Biochemist: The surface this nanobody covers on arsenate reductase takes in one face of a helix, nearby strands and loops, and the start of the chain. Numbering runs sequentially along each chain, with no antibody scheme.

The target: MTDFPVTIFHNPKCGTSRNTLAIIEAAGYAPTVVEYLKTGWTLEQLKDLAARTGVGARGLLRVKGTPAEELGLTDPAIADDAILAAMVEHPILVERPIVVTPKGAVLARPKERVLDVLDRQPPADAS

The starting binder: DVQLVESGGGLVQAGGSLRVSCAASGRTSSIADMGWFRQAPGKEREFVAAIIWYTIITYYADSVKGRFTISRDSAKNTVYLQMNSLKPEDTAVYYCAARGYGIGPNVFRSESYDYWGQGTQVTVSS

Backbone model:
């Protein structure tokens, strides 16, 4: 039987990221946890995640608490490729958490969106 | 429409290596995931390997782990299956499959794929 691998791109200092991980674990998964602030991103990863989550490069851009505005990334005229390149240089610029499973990928903001890509549910009293 | 064309199949001695390829054409920008399945005579089609995206996550059936490697080139329109340490039980028609973006059935299930090649025969002699 092939397992159902779950990967979460995680920031342990982020409440939404921790709560999403808790939902995954409560549903019975042992996810691969990627601390992207330590491992960074490749440009190819970011292009895929922008498309696969459906939010695009600008939808993945984390503004609050990052140098996004200082780097000119909030200008609506700036190209998606420039945003993605900045995310490679500054991993903190990517919103979190991103969850990837064999069913697809989501930006789990709010955390409940993670349920769209799981094939099991947590127990009803798990929160 | 997406078309998938497999190549590289053939006859090889047990213990040998073979590389099969799958070239995608048409609306290739809509392809999110590609995989390999195989069907031996008298058996059901079974999952072999899949790439979820730009080589970030790959999946393998237990029977091929450590021997087979799935990959995509930088153009992402061609998927390869490098098959090492081949065994007679690897003899099968190998099918390439592709699907688009979205949330749906998991990548291991053949019904999750919308596009299929016609297959390429791999025969491993003892």
């Amino acid at each position: 039987m092939t397992d159902f691998p779950v990967t979460i791109f995680h920031n342990p200092k982020c409440g939404t990221s921790r709560n999403t991980l808790a939902i995954i674990e409560a549903a019975g998964y042992a996810p691969t946890v990627v601390e992207y602030l330590k491992t960074g991103w490749t440009l190819e990863q970011l292009k895929d995640l922008a498309a696969r989550t459906g939010v695009g490069a600008r939808g993945l851009l984390r503004v609050k608490g990052t140098p996004a505005e200082e780097l000119g990334l909030t200008d609506p005229a700036i190209a998606d490729d420039a945003i993605l390149a900045a995310m490679v240089e500054h991993p903190i610029l990517v919103e979190r958490p991103i969850v990837v499973t064999p069913k697809g990928a989501v930006l789990a903001r709010p955390k409940e969106r993670v349920l769209d890509v799981l094939d099991r549910q947590p127990p009803a009293d798990a929160s | 429409d997406v078309q998938l064309v497999e190549s590289g199949g053939g006859l090889v001695q047990a213990g040998g290596s073979l590389r099969v390829s799958c070239a995608a054409s048409g609306r290739t920008s809509s392809i999110a995931d590609m995989g390999w399945f195989r069907q031996a005579p008298g058996k059901e089609r079974e999952f072999v390997a899949a790439i979820i995206w730009y080589t970030i996550i790959t999946y393998y059936a237990d029977s091929v782990k450590g021997r087979f490697t799935i990959s995509r080139d930088s153009a992402k329109n061609t998927v390869y299956l490098q098959m090492n340490s081949l065994k007679p039980e690897d003899t099968a028609v190998y099918y390439c499959a592709a699907r688009g973006y979205g949330i749906g059935p998991n990548v291991f299930r053949s019904e999750s794929y919308d596009y299929w090649g016609q297959g390429t025969q791999v025969t491993v002699s003892s």

Structural biologist: Every structure here is computed, and every effect on binding is judged from those predictions rather than measured. Each variant is compared with the reference, the best design so far.

Biochemist: Does A to D at position 32, in CDR1, leave the binder binding better or worse?

Structural biologist: Worse, by prediction. Neither the starting design nor this variant settles into a reliable pose, so no contacts can explain the cost of the added charge. A32 stays.

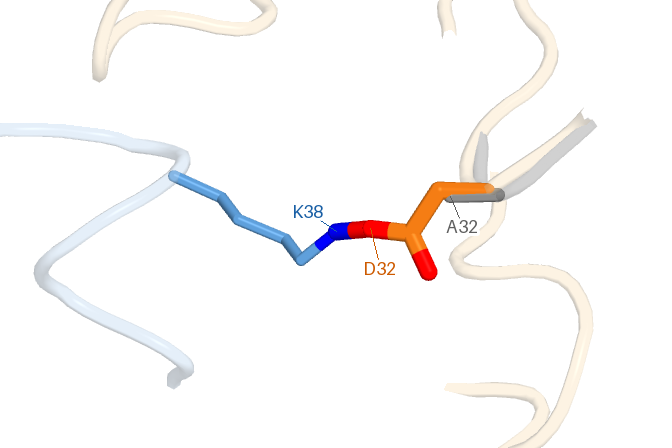
A to D at binder position 32 with target K38, the old binder overlaid on the new pose, showing the old side chain in gray, the new in orange and the target in blue. Dashes in these pictures mark polar contacts in a single prediction; the text follows the consensus of the predictions, so the two can differ.

Biochemist: What would you anticipate from V to P at position 107, in CDR3?

Structural biologist: A predicted decline. Proline restricts the backbone and removes its amide hydrogen, but with both poses uncertain, I cannot tie that to a contact. V107 stays.

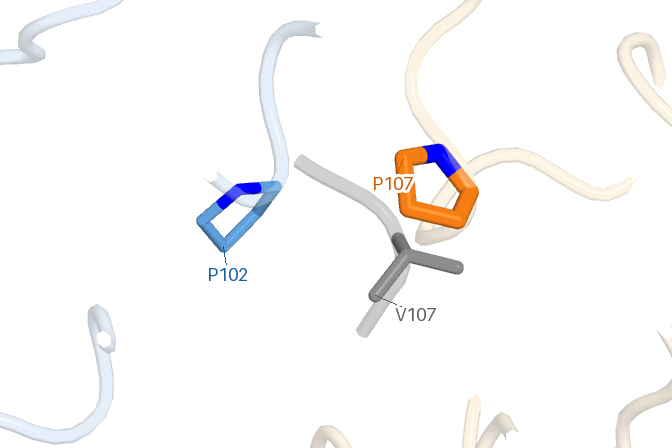
V to P at binder position 107, with target P102.

Biochemist: Say what I to L at position 52, in CDR2, does to the interaction.

Structural biologist: It tightens the modelled interaction. A credible pose appears, with binder L52 resting against target R52. Leucine branches farther from the backbone than isoleucine, which may fit better against arginine's hydrocarbon stretch. This becomes the reference.

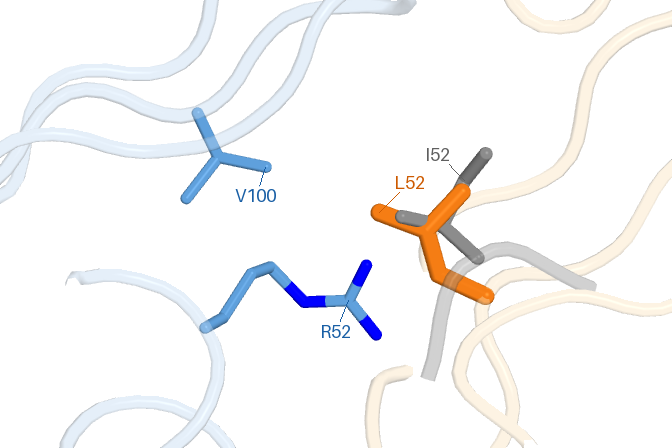
I to L at binder position 52, with target R52 and V100.

Biochemist: Take D to M at position 33, Y to F at position 101 and G to N at position 102 together. Better or worse?

Structural biologist: Far worse in the prediction, with no dependable pose. In the reference, binder D33 forms a salt bridge with target R52, and binder Y101 hydrogen bonds to target D48 while packing on A51 and R52. Binder G102 only grazes target K103 and G104. Losing the charge or the hydroxyl could matter, but this variant cannot separate them. We keep the reference.

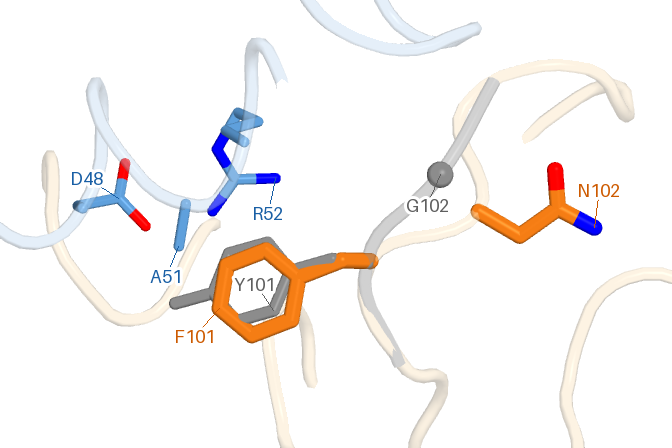
Y to F at binder position 101 and G to N at position 102, overlaid on the earlier pose, with target D48, A51 and R52.

Biochemist: What do you expect from P to R at position 105, in CDR3?

Structural biologist: Essentially no predicted change. The proline brushes target P102, and the arginine brushes P102 and K103. Elsewhere, binder I57 gains packing on target T7, while binder R99 loses a hydrogen bond to the target P102 backbone and binder I103 leaves target D116 and V117. The mutation is not kept.

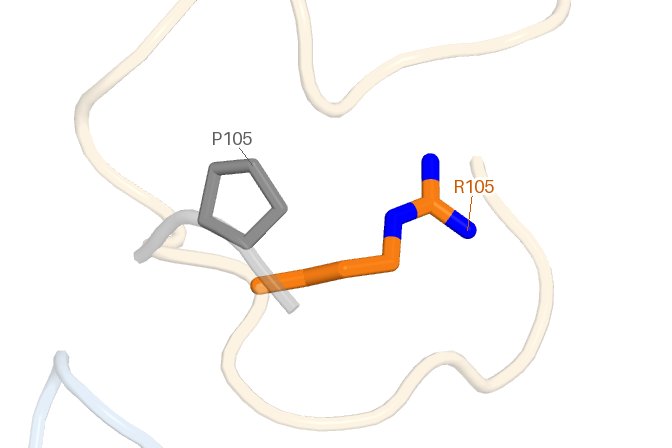
P to R at binder position 105, with no target residue close enough to draw.

Biochemist: How do D to Y at position 33, Y to F at position 59 and G to S at position 104 affect the interaction?

Structural biologist: They loosen it greatly in the model, and the pose becomes unreliable. The reference has binder D33 paired with target R52, binder Y59 lying on target P5 and P102, and a backbone hydrogen bond between binder G104 and target K103. Tyrosine cannot replace the salt bridge, though any of these mutations could contribute. None is retained.

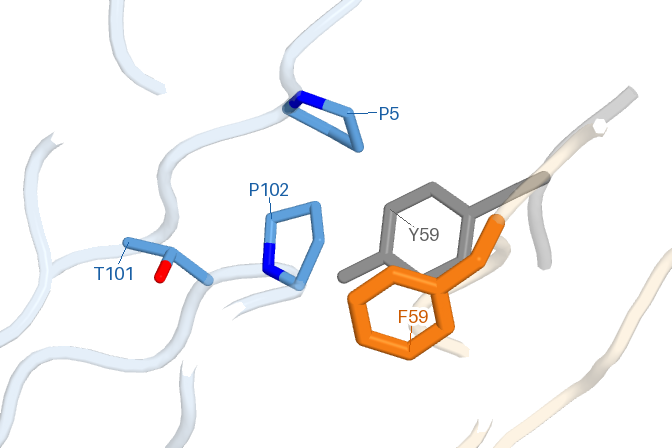
Y to F at binder position 59, with target P5, T101 and P102.

Biochemist: Is binding better or worse with F to R at position 108, in CDR3?

Structural biologist: Predicted to be far worse. Binder F108 packs against target D3 and P102, whereas with arginine no convincing pose remains. A positive charge might seem suited to D3, but I infer that this spot favors a flat ring against the proline. F108 stays.

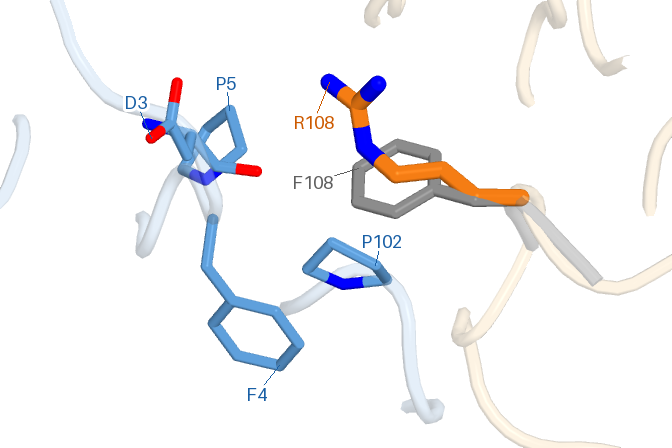
F to R at binder position 108, overlaid on the earlier pose, with target D3, F4, P5 and P102.

Biochemist: And your expectation for Y to W at position 54, in CDR2?

Structural biologist: Much the same computed binding. Binder Y54 lies against target D48, and tryptophan reaches E44 as well. There seems to be room for a larger ring along the helix, but little reward. The reference stands.

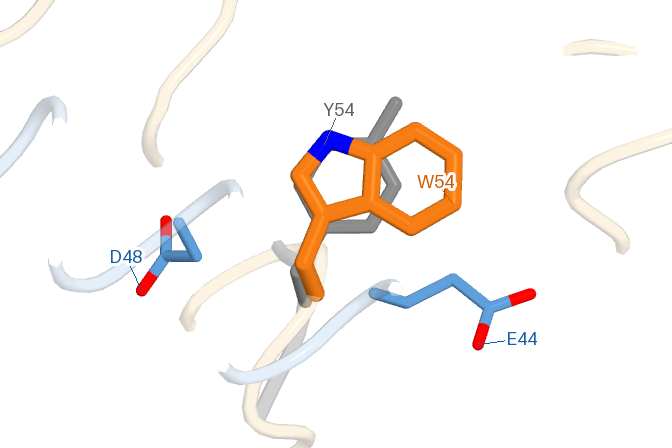
Y to W at binder position 54, with target E44 and D48.

Biochemist: What does G to N at position 102 do on its own?

Structural biologist: It tightens the predicted interaction and gives a new reference. Oddly, the glycine's light touch on target K103 and G104 gives way to no consistent contact. Binder I57 gains packing on target T7, and binder Y101 on D48. However, binder I103 leaves target D116 and V117, and binder R99 loses its bond to the target P102 backbone and nears the like-charged R52. The benefit may be indirect, through loop shape, but the contacts do not settle it. The earlier decline involving this mutation now points toward its companions at 33 and 101.

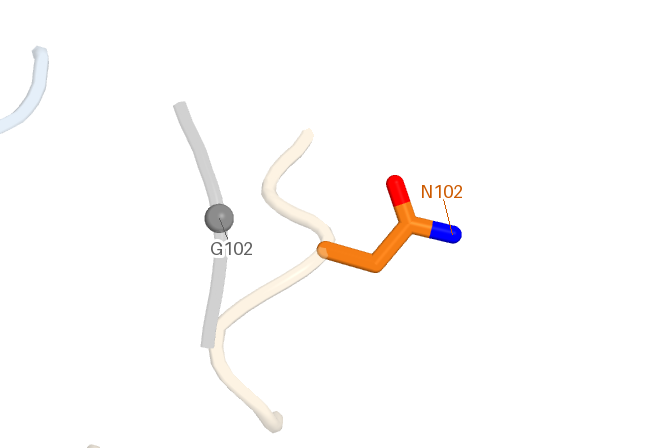
G to N at binder position 102, with no target residue within drawing range.

Biochemist: Better or worse with D to M at position 33, I to M at position 57 and R to M at position 99?

Structural biologist: Much worse, as computed, with no trustworthy pose. In the reference, binder I57 sits on the target strand residues T7 and V100. Removing binder R99 should ease repulsion from target R52, but removing binder D33 sacrifices the salt bridge to that same arginine. The blame cannot be divided, and all are dropped.

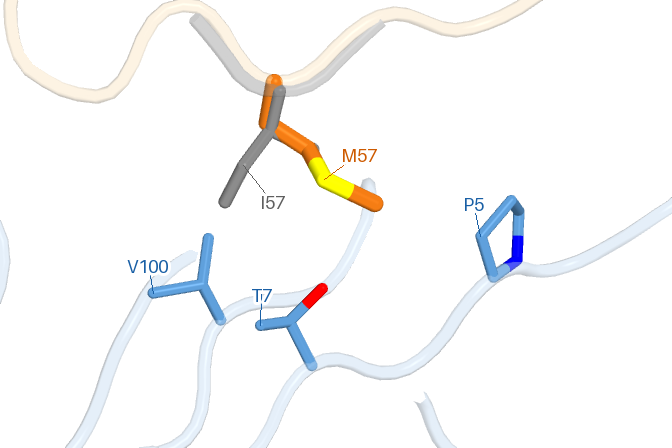
I to M at binder position 57, overlaid on the earlier pose, with target P5, T7 and V100.

Biochemist: What would you anticipate from D to E at position 33, L to G at position 52 and Y to R at position 54?

Structural biologist: A steep predicted decline, leaving the pose uncertain. Glutamate keeps the charge that binder D33 offers target R52, but changes its reach. Glycine removes the leucine packed on R52, and arginine replaces the ring lying on target E44 and D48. Complementary charges apparently do not rescue this combination, so the reference holds.

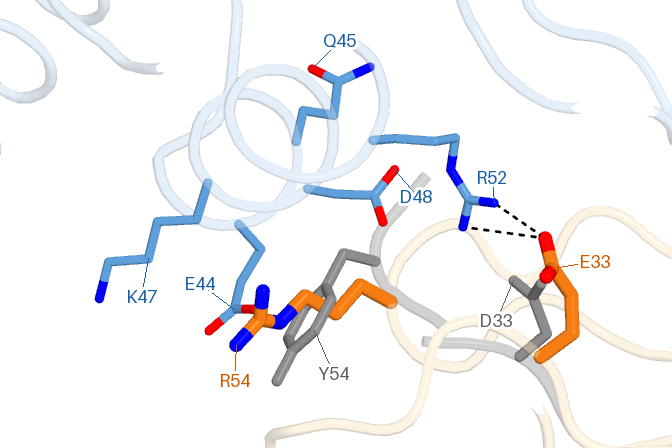
Y to R at binder position 54 and D to E at position 33, with target E44, Q45, K47, D48 and R52.

Biochemist: Say what happens with L to I at position 52, G to L at position 104 and N to G at position 106.

Structural biologist: The modelled interaction loosens sharply and loses its defined pose. In the reference, binder L52 packs on target R52, binder G104 has no stable contact, and binder N106 lies against target P102 and K103. Restoring isoleucine is suspect, since it undoes an isolated gain, though losing the asparagine's packing may also count. None is carried forward.

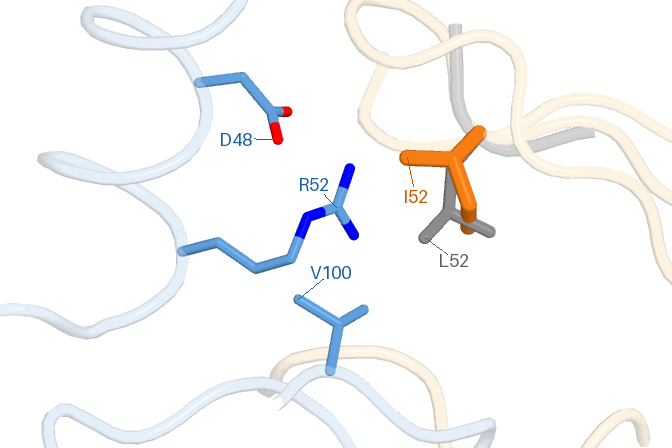
L to I at binder position 52, overlaid on the earlier pose, with target D48, R52 and V100.

Biochemist: Do Y to F at position 54, T to L at position 55 and P to R at position 105 leave binding better or worse?

Structural biologist: Far better, by prediction, and this becomes the reference. Binder T55 packs only on target L49, whereas leucine reaches Q45, D48, L49 and V100, plausibly filling a partly hydrophobic space between helix and strand. Binder F54 keeps the tyrosine's packing on target E44 and D48. Position 105 remains marginal, brushing target P102 as well as K103. The leucine is the likeliest contributor, but no variant isolates it.

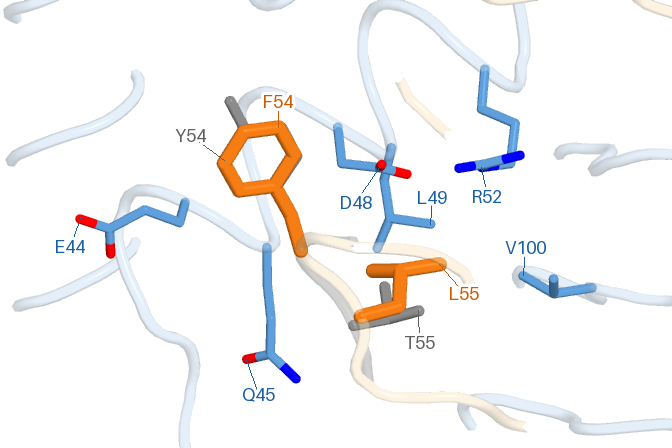
T to L at binder position 55 and Y to F at position 54, with target E44, Q45, D48, L49, R52 and V100.

Biochemist: What outcome do you expect for F to Y at position 108?

Structural biologist: No real change in predicted binding. Both rings pack on target T2, D3 and P102, and tyrosine adds a hydrogen bond to the D3 backbone. That bond may only repay the cost of taking a polar group out of water. The reference is unchanged.

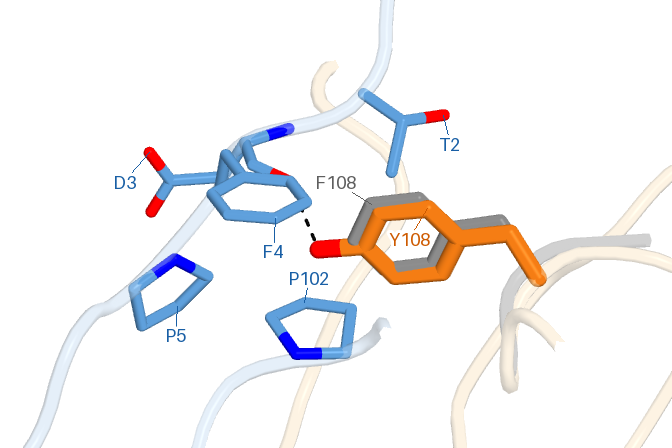
F to Y at binder position 108, with target T2, D3, F4, P5 and P102.

Biochemist: What does A to M at position 32 do to the interaction?

Structural biologist: Nothing notable; the modelled interaction holds. The alanine skims target R52, while methionine packs on target D48. Binder Y101 loses its own packing on D48, so one contact seems to replace another. We keep A32.

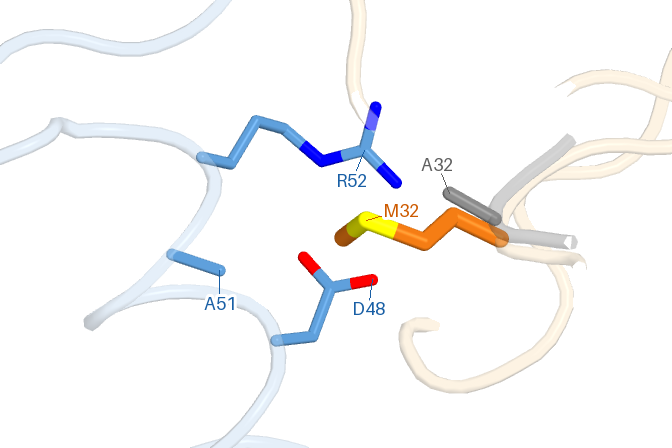
A to M at binder position 32, with target D48, A51 and R52.

Biochemist: Better or worse with N to G at position 102, G to L at position 104 and F to Y at position 108?

Structural biologist: Better in the prediction, and all are carried forward. Binder position 102 goes from no lasting contact to grazing target R52. Binder position 104 trades a backbone hydrogen bond with target K103 for light touches on target K103, G104, D116 and V117. Binder Y108 keeps the packing on target P102 and bonds to the D3 backbone, giving up packing on T2 and D3. Tyrosine alone is neutral, so the gain may involve the other mutations, though their faint contacts explain little.

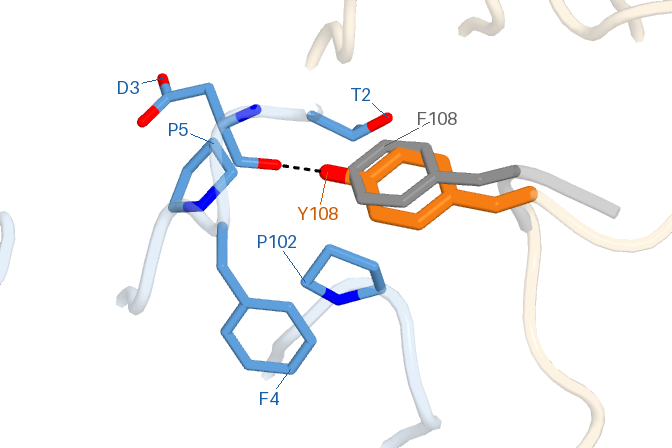
F to Y at binder position 108, with target T2, D3, F4, P5 and P102.

Biochemist: What would you anticipate from F to E at position 54, I to R at position 57 and Y to S at position 108?

Structural biologist: A large predicted decline, with no reliable pose. Glutamate puts negative charge where binder F54 meets the acidic target E44 and D48. Arginine brings charge where binder I57 packs on target T7 and V100. Serine is probably too short to reproduce binder Y108's contacts with target P102 and the D3 backbone. Each could hurt, and none is kept.

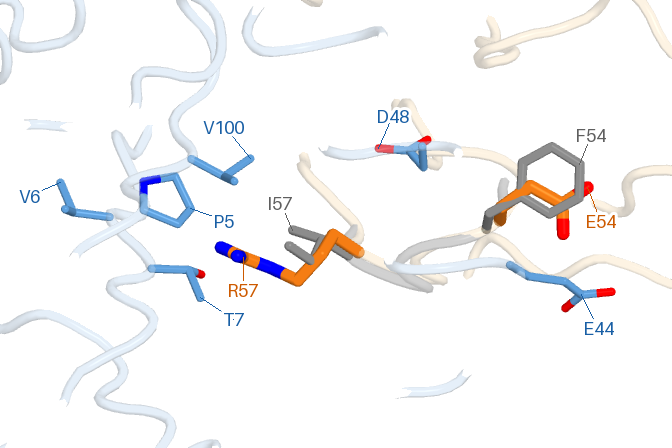
I to R at binder position 57 and F to E at position 54, overlaid on the earlier pose, with target P5, V6, T7, E44, D48 and V100.

Biochemist: Which design comes out best overall?

Structural biologist: The current reference, predicted to bind far better than the start, with a confident interface. It carries L52, F54, L55, L104, R105 and Y108, with position 102 back to glycine.

Its sequence: DVQLVESGGGLVQAGGSLRVSCAASGRTSSIADMGWFRQAPGKEREFVAAILWFLIITYYADSVKGRFTISRDSAKNTVYLQMNSLKPEDTAVYYCAARGYGILRNVYRSESYDYWGQGTQVTVSS

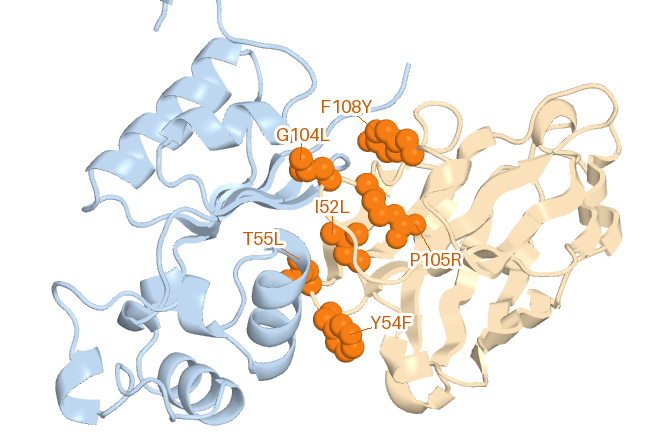
The whole final complex, with the target pale blue, the binder pale orange and side chains that differ from the start as orange spheres.

Biochemist: So what does this target want from a binder?

Structural biologist: Along the helix, the predictions favor surrounding target R52 with aspartate at binder position 33, leucine at 52 and tyrosine at 101, which also hydrogen bonds to target D48. Every variant replacing D33 fares far worse, although always alongside other mutations. Toward the strands, they favor an aromatic ring at binder position 54 and aliphatic side chains at 55 and 57, covering target L49, V100 and T7.

Around target P102, they favor rings: binder Y59, which also bonds to the target T101 backbone, and phenylalanine or tyrosine at 108. Binder V107 makes a backbone hydrogen bond with target P102 that a proline could not donate. The framework contributes too, with binder D62 bonding to the backbone of target T2 and D3, and binder K65 forming a salt bridge with D3.

Binder position 105 looks tolerant, and the preference at 102 seems to depend on its surroundings. The predictions argue against aspartate at 32, isoleucine at 52, proline at 107 and arginine at 108, and, less certainly, against charged side chains at 54 and 57.